# Mutating a nanobody against a winged helix-turn-helix regulator

The target is a winged helix-turn-helix transcriptional regulator from Lacticaseibacillus, possibly just one domain of it.

Target sequence: MAYSSAQQEALKEFKQDIGHLNALSNTNRQRLIMMLGAAKNNSGVKVSDLADAIGLSQPATSHHLKRLKDIGMVASRHEGNMIYYYLTLDDTIARLERLASALRRQTEEYETGESQDS

Starting nanobody binder, numbered sequentially along the chain: DVQLQESGGGSVQAGGSLTLSCTASGLSSGFLMSGWYRQAPGKERELIATIMFDGQTFYKDSVQGRFIITRDNTGDNTKSTVTLQMNRLKPEDTAVYYCNTLDRSSGRMTWGQGTRVTVSS

Every structure and binding effect described here is computed rather than measured.

## 1. Phe53→Trp and Gln56→Ser

Both mutations lie in the binder's CDR2 loop. Phe53 rests against target Met34 and Ala38, while Gln56 grazes target Arg31. The variant comes out behind in the prediction and is dropped.

Trp53 adds contact with target Met35, but Ser56 makes no lasting contact, and binder Met33 and Leu47 lose touch with target Asp52. The larger ring may shift the binder, though either mutation could be responsible.

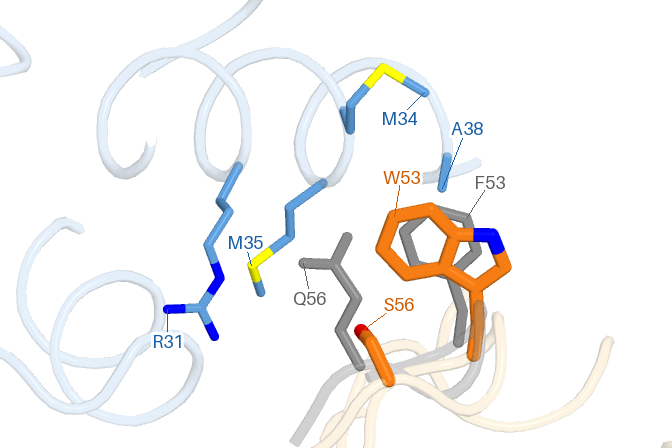
Phe53→Trp and Gln56→Ser near target Arg31, Met34, Met35 and Ala38, with old side chains in gray, new ones in orange and target residues in blue. Each close-up shows one of several predicted models, with close polar atoms joined by dashes; only those that persist from model to model count as bonds in the text.

## 2. Gly107→Asn

In the binder's CDR3, Gly107 only brushes target Asn41. With asparagine here, predicted binding is stronger, and this variant becomes the parent sequence.

Asn107 hydrogen-bonds to target Asn41 and the backbone of Gly44, while binder Ser29 gains contact with target Lys40. An amide can both donate and accept hydrogen bonds, which probably suits this polar target loop.

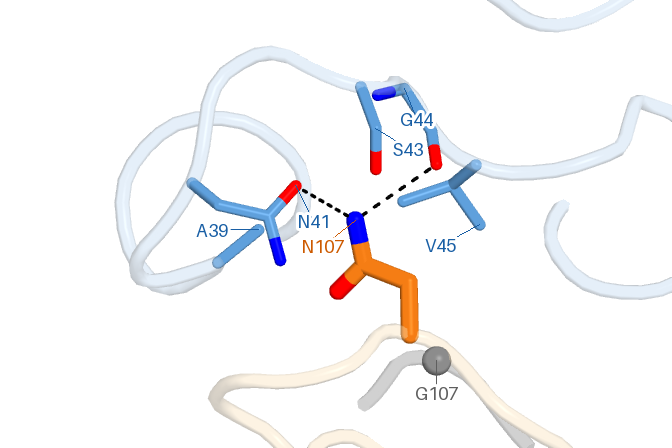
Gly107→Asn beside target Asn41, Ser43, Gly44 and Val45.

## 3. Phe58→Leu

Binder Phe58, in CDR2, lies against target Gly55. Leucine leaves the prediction about level, so the parent sequence stays.

Leu58 touches target Arg31 and Ile54 instead. Binder Asn107 gains contact with target Gly44, but binder Thr50 loses its hydrogen bond to the target's Ala53 backbone. These changes may roughly cancel.

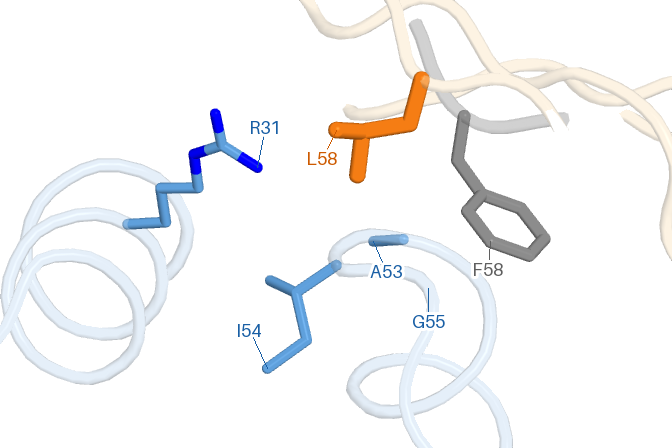
Phe58→Leu with target Arg31, Ala53, Ile54 and Gly55.

## 4. Met52→Tyr

Met52 in the binder's CDR2 touches target Met35 and Ala53. The tyrosine variant comes out ahead in the prediction and becomes the parent sequence.

Tyr52 lies against target Arg31 and Met35 and hydrogen-bonds to the Ala53 backbone. Nearby contacts rearrange: binder Tyr37 now bonds to the backbone of target Asp52 rather than its side chain, and binder Phe53 reaches target Met35. The likely advantage is a ring that covers nonpolar surface while placing a hydroxyl near the backbone.

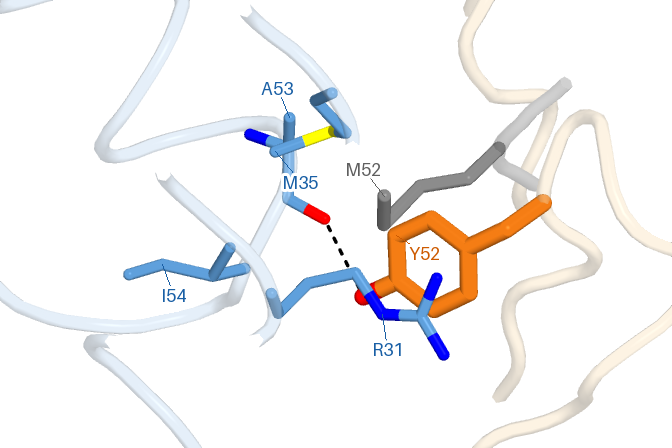
Met52→Tyr among target Arg31, Met35, Ala53 and Ile54.

## 5. Thr50→Arg and Asp54→Trp

In the binder's CDR2, Thr50 now only skims target Ala53, and Asp54 forms a salt bridge with target Arg31. Predicted binding is weaker for this pair, and neither mutation is kept.

Arg50 hydrogen-bonds to the backbone of target Ala53 and Ile54, but brings positive charge close to Arg31. Trp54 contacts target Arg31, Met34 and Met35 at the expense of the salt bridge. Repulsion and lost charge pairing are both plausible causes, and this variant cannot separate them.

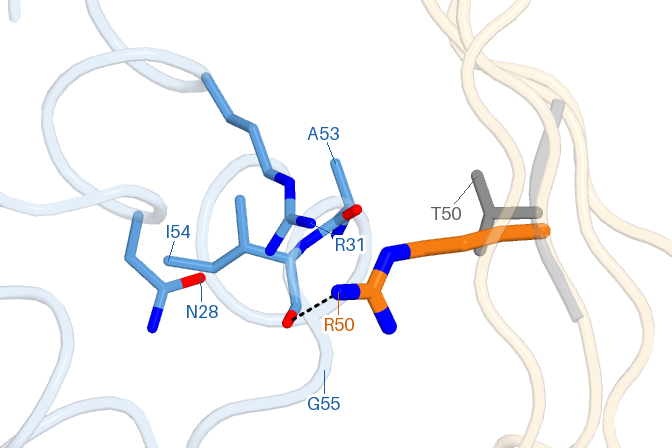
Thr50→Arg near target Arg31, Ala53, Ile54 and Gly55.

## 6. Met33→Trp

Binder Met33, in CDR1, sits against target Met35 and Ala53. Tryptophan puts the design far behind in the prediction, and methionine stays.

Trp33 keeps those neighbours and adds target Asp49 and Leu50. However, binder Leu102 leaves target Val45, and the backbone of binder Met109 loses its hydrogen bond to target Asp49. The rigid ring probably displaces CDR3, showing how extra contact at one position can cost contact elsewhere.

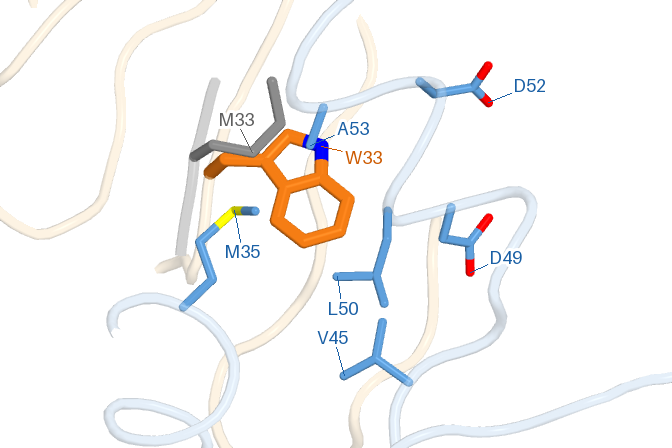
Met33→Trp with target Met35, Val45, Asp49, Leu50 and Ala53.

## 7. Ser29→Phe

Ser29 in the binder's CDR1 touches target Lys40. Predicted binding is essentially unchanged with phenylalanine, which is not adopted.

Phe29 meets the same lysine, while binder Phe53 slips off target Met35. A ring beside a flexible, charged side chain seems to offer little over serine.

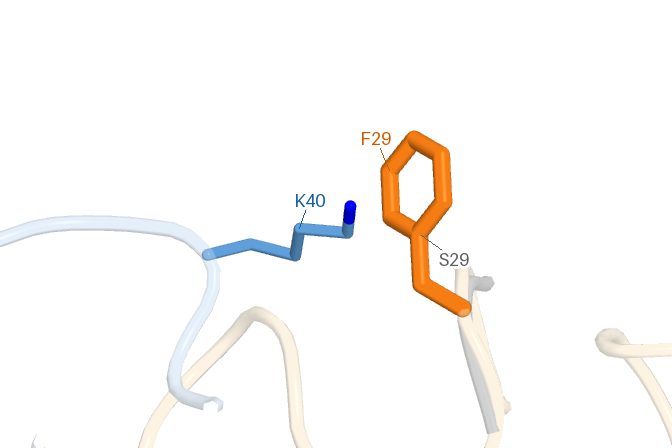
Ser29→Phe beside target Lys40.

## 8. Ser106→Ile

Binder Ser106, in CDR3, has no persistent contact with the target. Predicted binding is much weaker with isoleucine, and the variant is discarded.

The complex cannot be modelled reliably, so contacts do not explain the result. One possibility is that a branched, hydrophobic side chain disfavours the loop shape that positions the neighbouring binder residues.

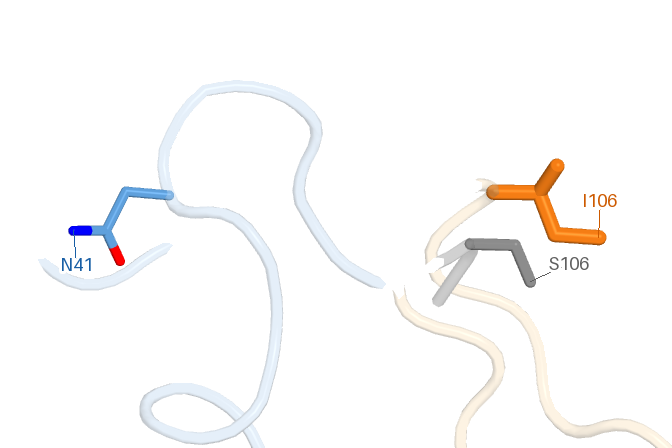
Ser106→Ile near target Asn41.

## 9. Leu32→Val

In the binder's CDR1, Leu32 nestles against target Ala38 and Ala39. Valine comes out far behind in the prediction, so the parent sequence keeps leucine.

Val32 touches both alanines and target Met35. Yet the backbone hydrogen bonds from binder Ser105 to target Asn41 and from binder Met109 to target Asp49 disappear. The shorter side chain may seat the binder differently, pulling CDR3 out of alignment.

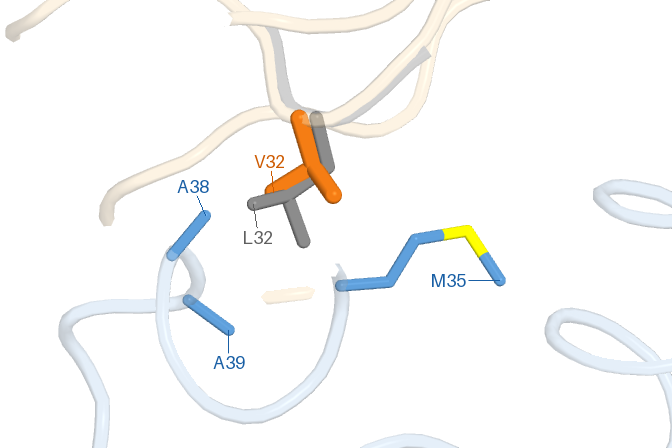
Leu32→Val against target Met35, Ala38 and Ala39.

## 10. Arg108→Thr

Binder Arg108, in CDR3, makes only glancing contact with target Asp49. Threonine comes out about even in the prediction and is not carried forward.

Thr108 is just as marginal a neighbour. Although arginine and aspartate carry opposite charges, this pair apparently contributes little.

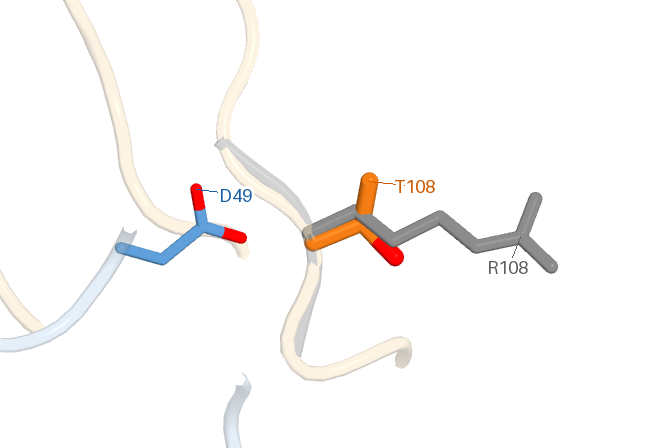
Arg108→Thr near target Asp49.

## 11. Arg104→Met

Arg104 in the binder's CDR3 hydrogen-bonds to the backbone of target Ala38 and lies along Ala39 and Lys40. It also pairs backbone to backbone with Lys40, despite their like charges. With methionine, predicted binding is far weaker, and arginine is retained.

No dependable arrangement of the complex emerges. Methionine removes the charge repulsion but cannot donate a side-chain hydrogen bond, which suggests that the bond to target Ala38 matters more.

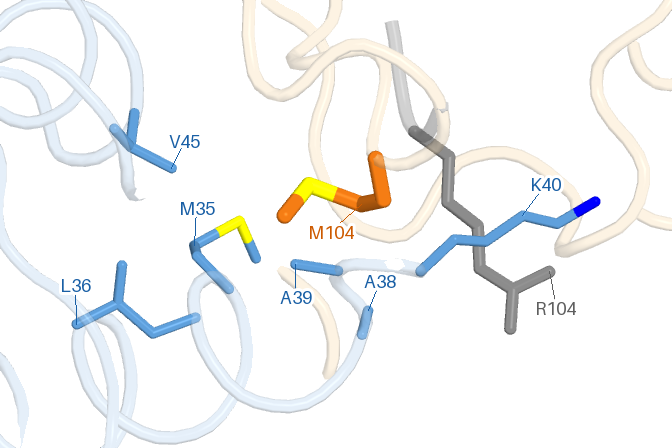
Arg104→Met with target Met35, Ala38, Ala39 and Lys40.

## 12. Leu32→Tyr

This mutation enlarges binder Leu32, the CDR1 residue against target Ala38 and Ala39. The variant falls far behind in the prediction and is set aside.

Its placement on the target is too uncertain to read contacts from. Since the smaller valine also fares badly, the site probably needs something close to leucine's size and shape.

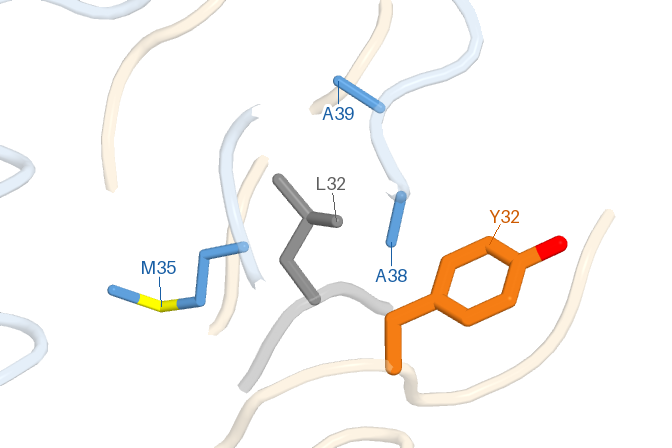
Leu32→Tyr laid onto the parent sequence's pose, with target Met35, Ala38 and Ala39.

## 13. Thr50→Ser and Gln56→Asp

In the binder's CDR2, Thr50 grazes target Ala53, while Gln56 by now touches and hydrogen-bonds to target Arg31. Predicted binding is stronger, and both mutations enter the parent sequence.

Asp56 forms a salt bridge with target Arg31, and the backbone of binder Thr57 gains a hydrogen bond to the same arginine. Ser50 has no regular partner, and binder Met33 and Phe53 lose contact with target Met35. Charge pairing is an appealing explanation, but neither mutation is tested alone.

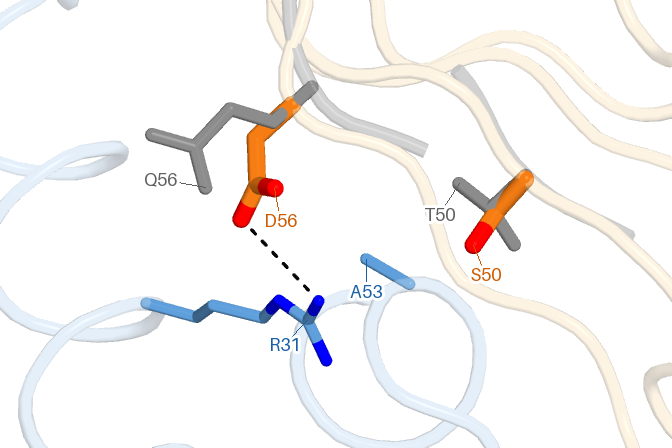
Gln56→Asp and Thr50→Ser with target Arg31 and Ala53.

## 14. Asp54→Glu and Arg104→Pro

Binder Asp54, in CDR2, now just brushes target Met34, while binder Arg104 holds CDR3 along target Ala38 to Lys40. The pair comes out far behind in the prediction, leaving the parent sequence unchanged.

Glu54 makes a salt bridge with target Arg31. Pro104 keeps the backbone pairing with target Lys40 but loses the hydrogen bond to Ala38, and binder Leu32 leaves target Ala38 and Ala39. Given the methionine result, losing Arg104 is the likelier cause, although Glu54 may contribute.

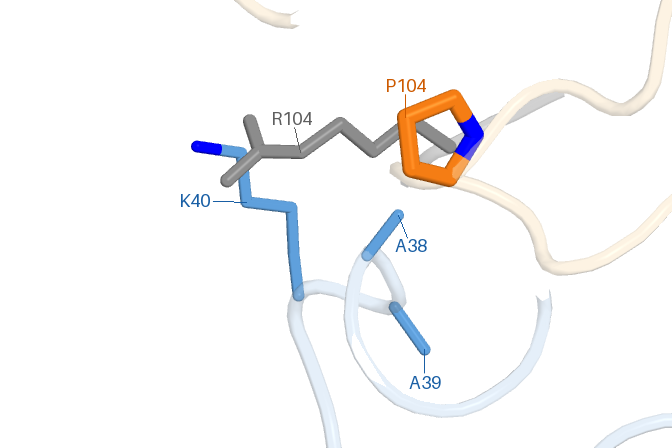
Arg104→Pro beside target Ala38, Ala39 and Lys40.

## 15. Tyr52→Ala and Arg104→Trp

Binder Tyr52 contacts target Arg31 and Met35 and bonds to the Ala53 backbone. Binder Arg104 bonds to target Ala38 and Lys40. Replacing both makes predicted binding much weaker, and the variant is dropped.

The modelled complex is unreliable. Alanine removes the ring and hydroxyl from CDR2, and tryptophan is unlikely to reproduce arginine's hydrogen-bond geometry in CDR3. Either loss might be enough.

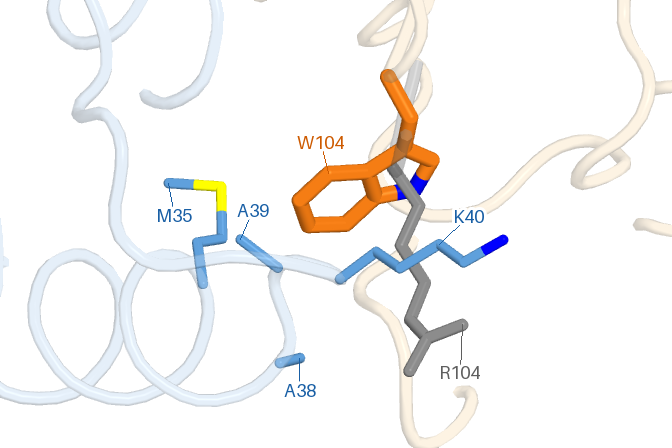
Arg104→Trp laid onto the parent sequence's pose, with target Met35, Ala38, Ala39 and Lys40.

## 16. Ser28→Tyr and Ser105→Asn

Binder Ser28, in CDR1, has no consistent target contact, and Ser105, in CDR3, hydrogen-bonds through its backbone to target Asn41. The prediction is little changed, so neither mutation is kept.

Tyr28 finds no partner either, and Asn105 preserves the backbone bond. Neither side chain seems to do much at the interface.

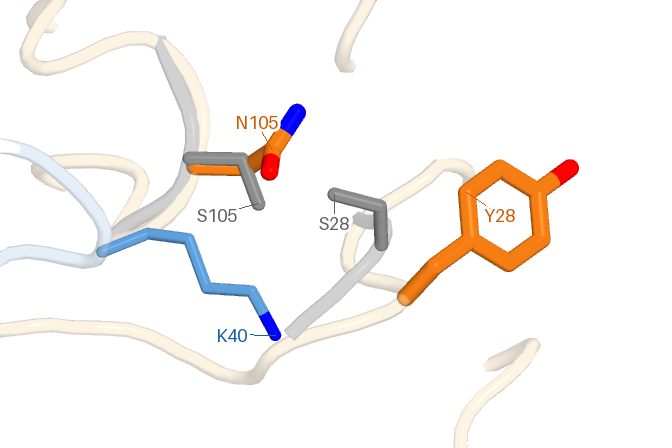
Ser105→Asn and Ser28→Tyr, with target Lys40.

## 17. Ser105→Asp

This mutation puts a negative charge on binder residue 105, whose backbone bonds to target Asn41. Predicted binding stays about the same, and serine remains.

Asp105 keeps that bond but forms no salt bridge with nearby target Lys40. As with asparagine, the main chain appears to do the work.

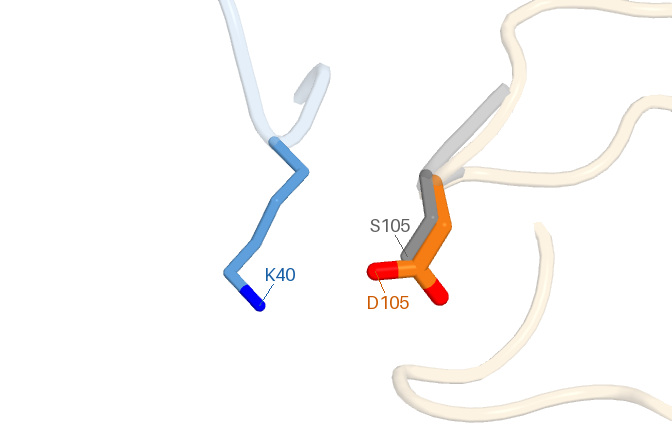
Ser105→Asp near target Lys40.

## 18. Tyr52→Trp

Tyr52 in the binder's CDR2 rests against target Arg31 and Met35 and hydrogen-bonds to the Ala53 backbone. Tryptophan comes out behind in the prediction, so tyrosine stays.

Trp52 adds contact with target Ile54 but loses the hydrogen bond. Binder Asp56 and Thr57 also lose their bonds to target Arg31, and binder Met109 loses its bond to target Asp49. The bulkier ring probably disturbs a polar network that tyrosine fits.

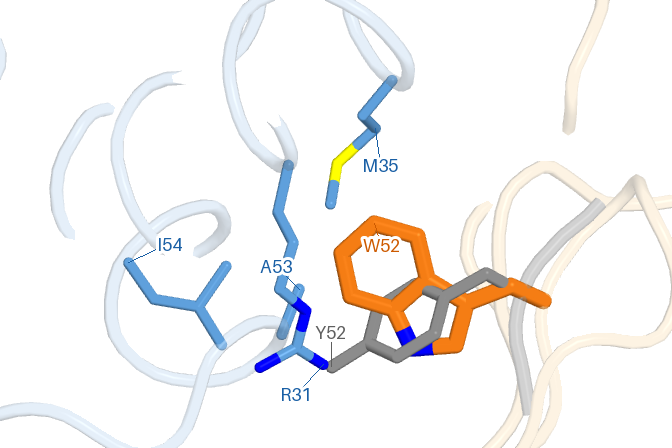
Tyr52→Trp among target Arg31, Met35, Ala53 and Ile54.

## The resulting design

The best design carries Thr50→Ser, Met52→Tyr, Gln56→Asp and Gly107→Asn. It comes out far ahead of the starting nanobody in the prediction, and its interface is modelled with confidence.

Final sequence: DVQLQESGGGSVQAGGSLTLSCTASGLSSGFLMSGWYRQAPGKERELIASIYFDGDTFYKDSVQGRFIITRDNTGDNTKSTVTLQMNRLKPEDTAVYYCNTLDRSSNRMTWGQGTRVTVSS

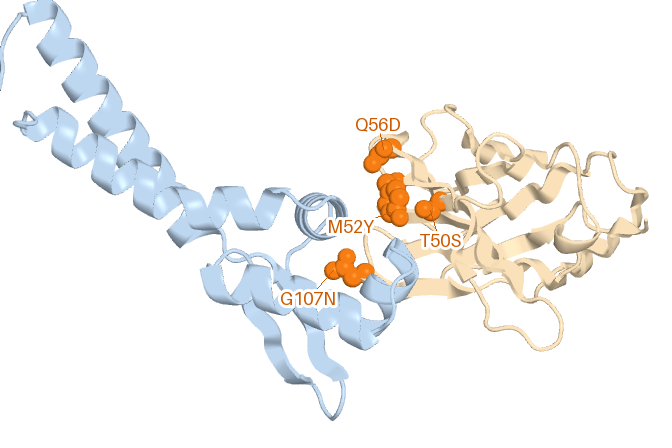
The whole final complex, with the target in pale blue, the binder in pale orange and side chains that differ from the start as orange spheres.

## What this target wants from a binder

Against the target's helical surface around Met35, Ala38 and Ala53, the predictions favour closely fitted hydrophobic side chains: leucine at binder position 32 and methionine at 33. At binder position 52 they favour tyrosine, which combines nonpolar contact with a hydrogen bond to the target backbone. Beside target Arg31, they favour aspartate at binder position 56, tested only together with Ser50.

Along the target loop from Ala39 to Val45, the predictions favour hydrogen bonding from binder Arg104, Asn107 and the backbone of residue 105. Binder Tyr37, Leu47, Phe53, Leu102, Met109 and Trp111 supply further contacts, though none is tested alone. Binder positions 28, 29, 58, 105 and 108 tolerate the replacements tried without clear gain.

The predictions argue against replacing binder Arg104, resizing Leu32, putting tryptophan at 33 or 52, or putting isoleucine at 106. More tentatively, they discourage positive charge beside target Arg31. Overall, they favour side chains that add polar bonds while preserving the fit of the neighbouring loops, rather than ones that simply cover more surface.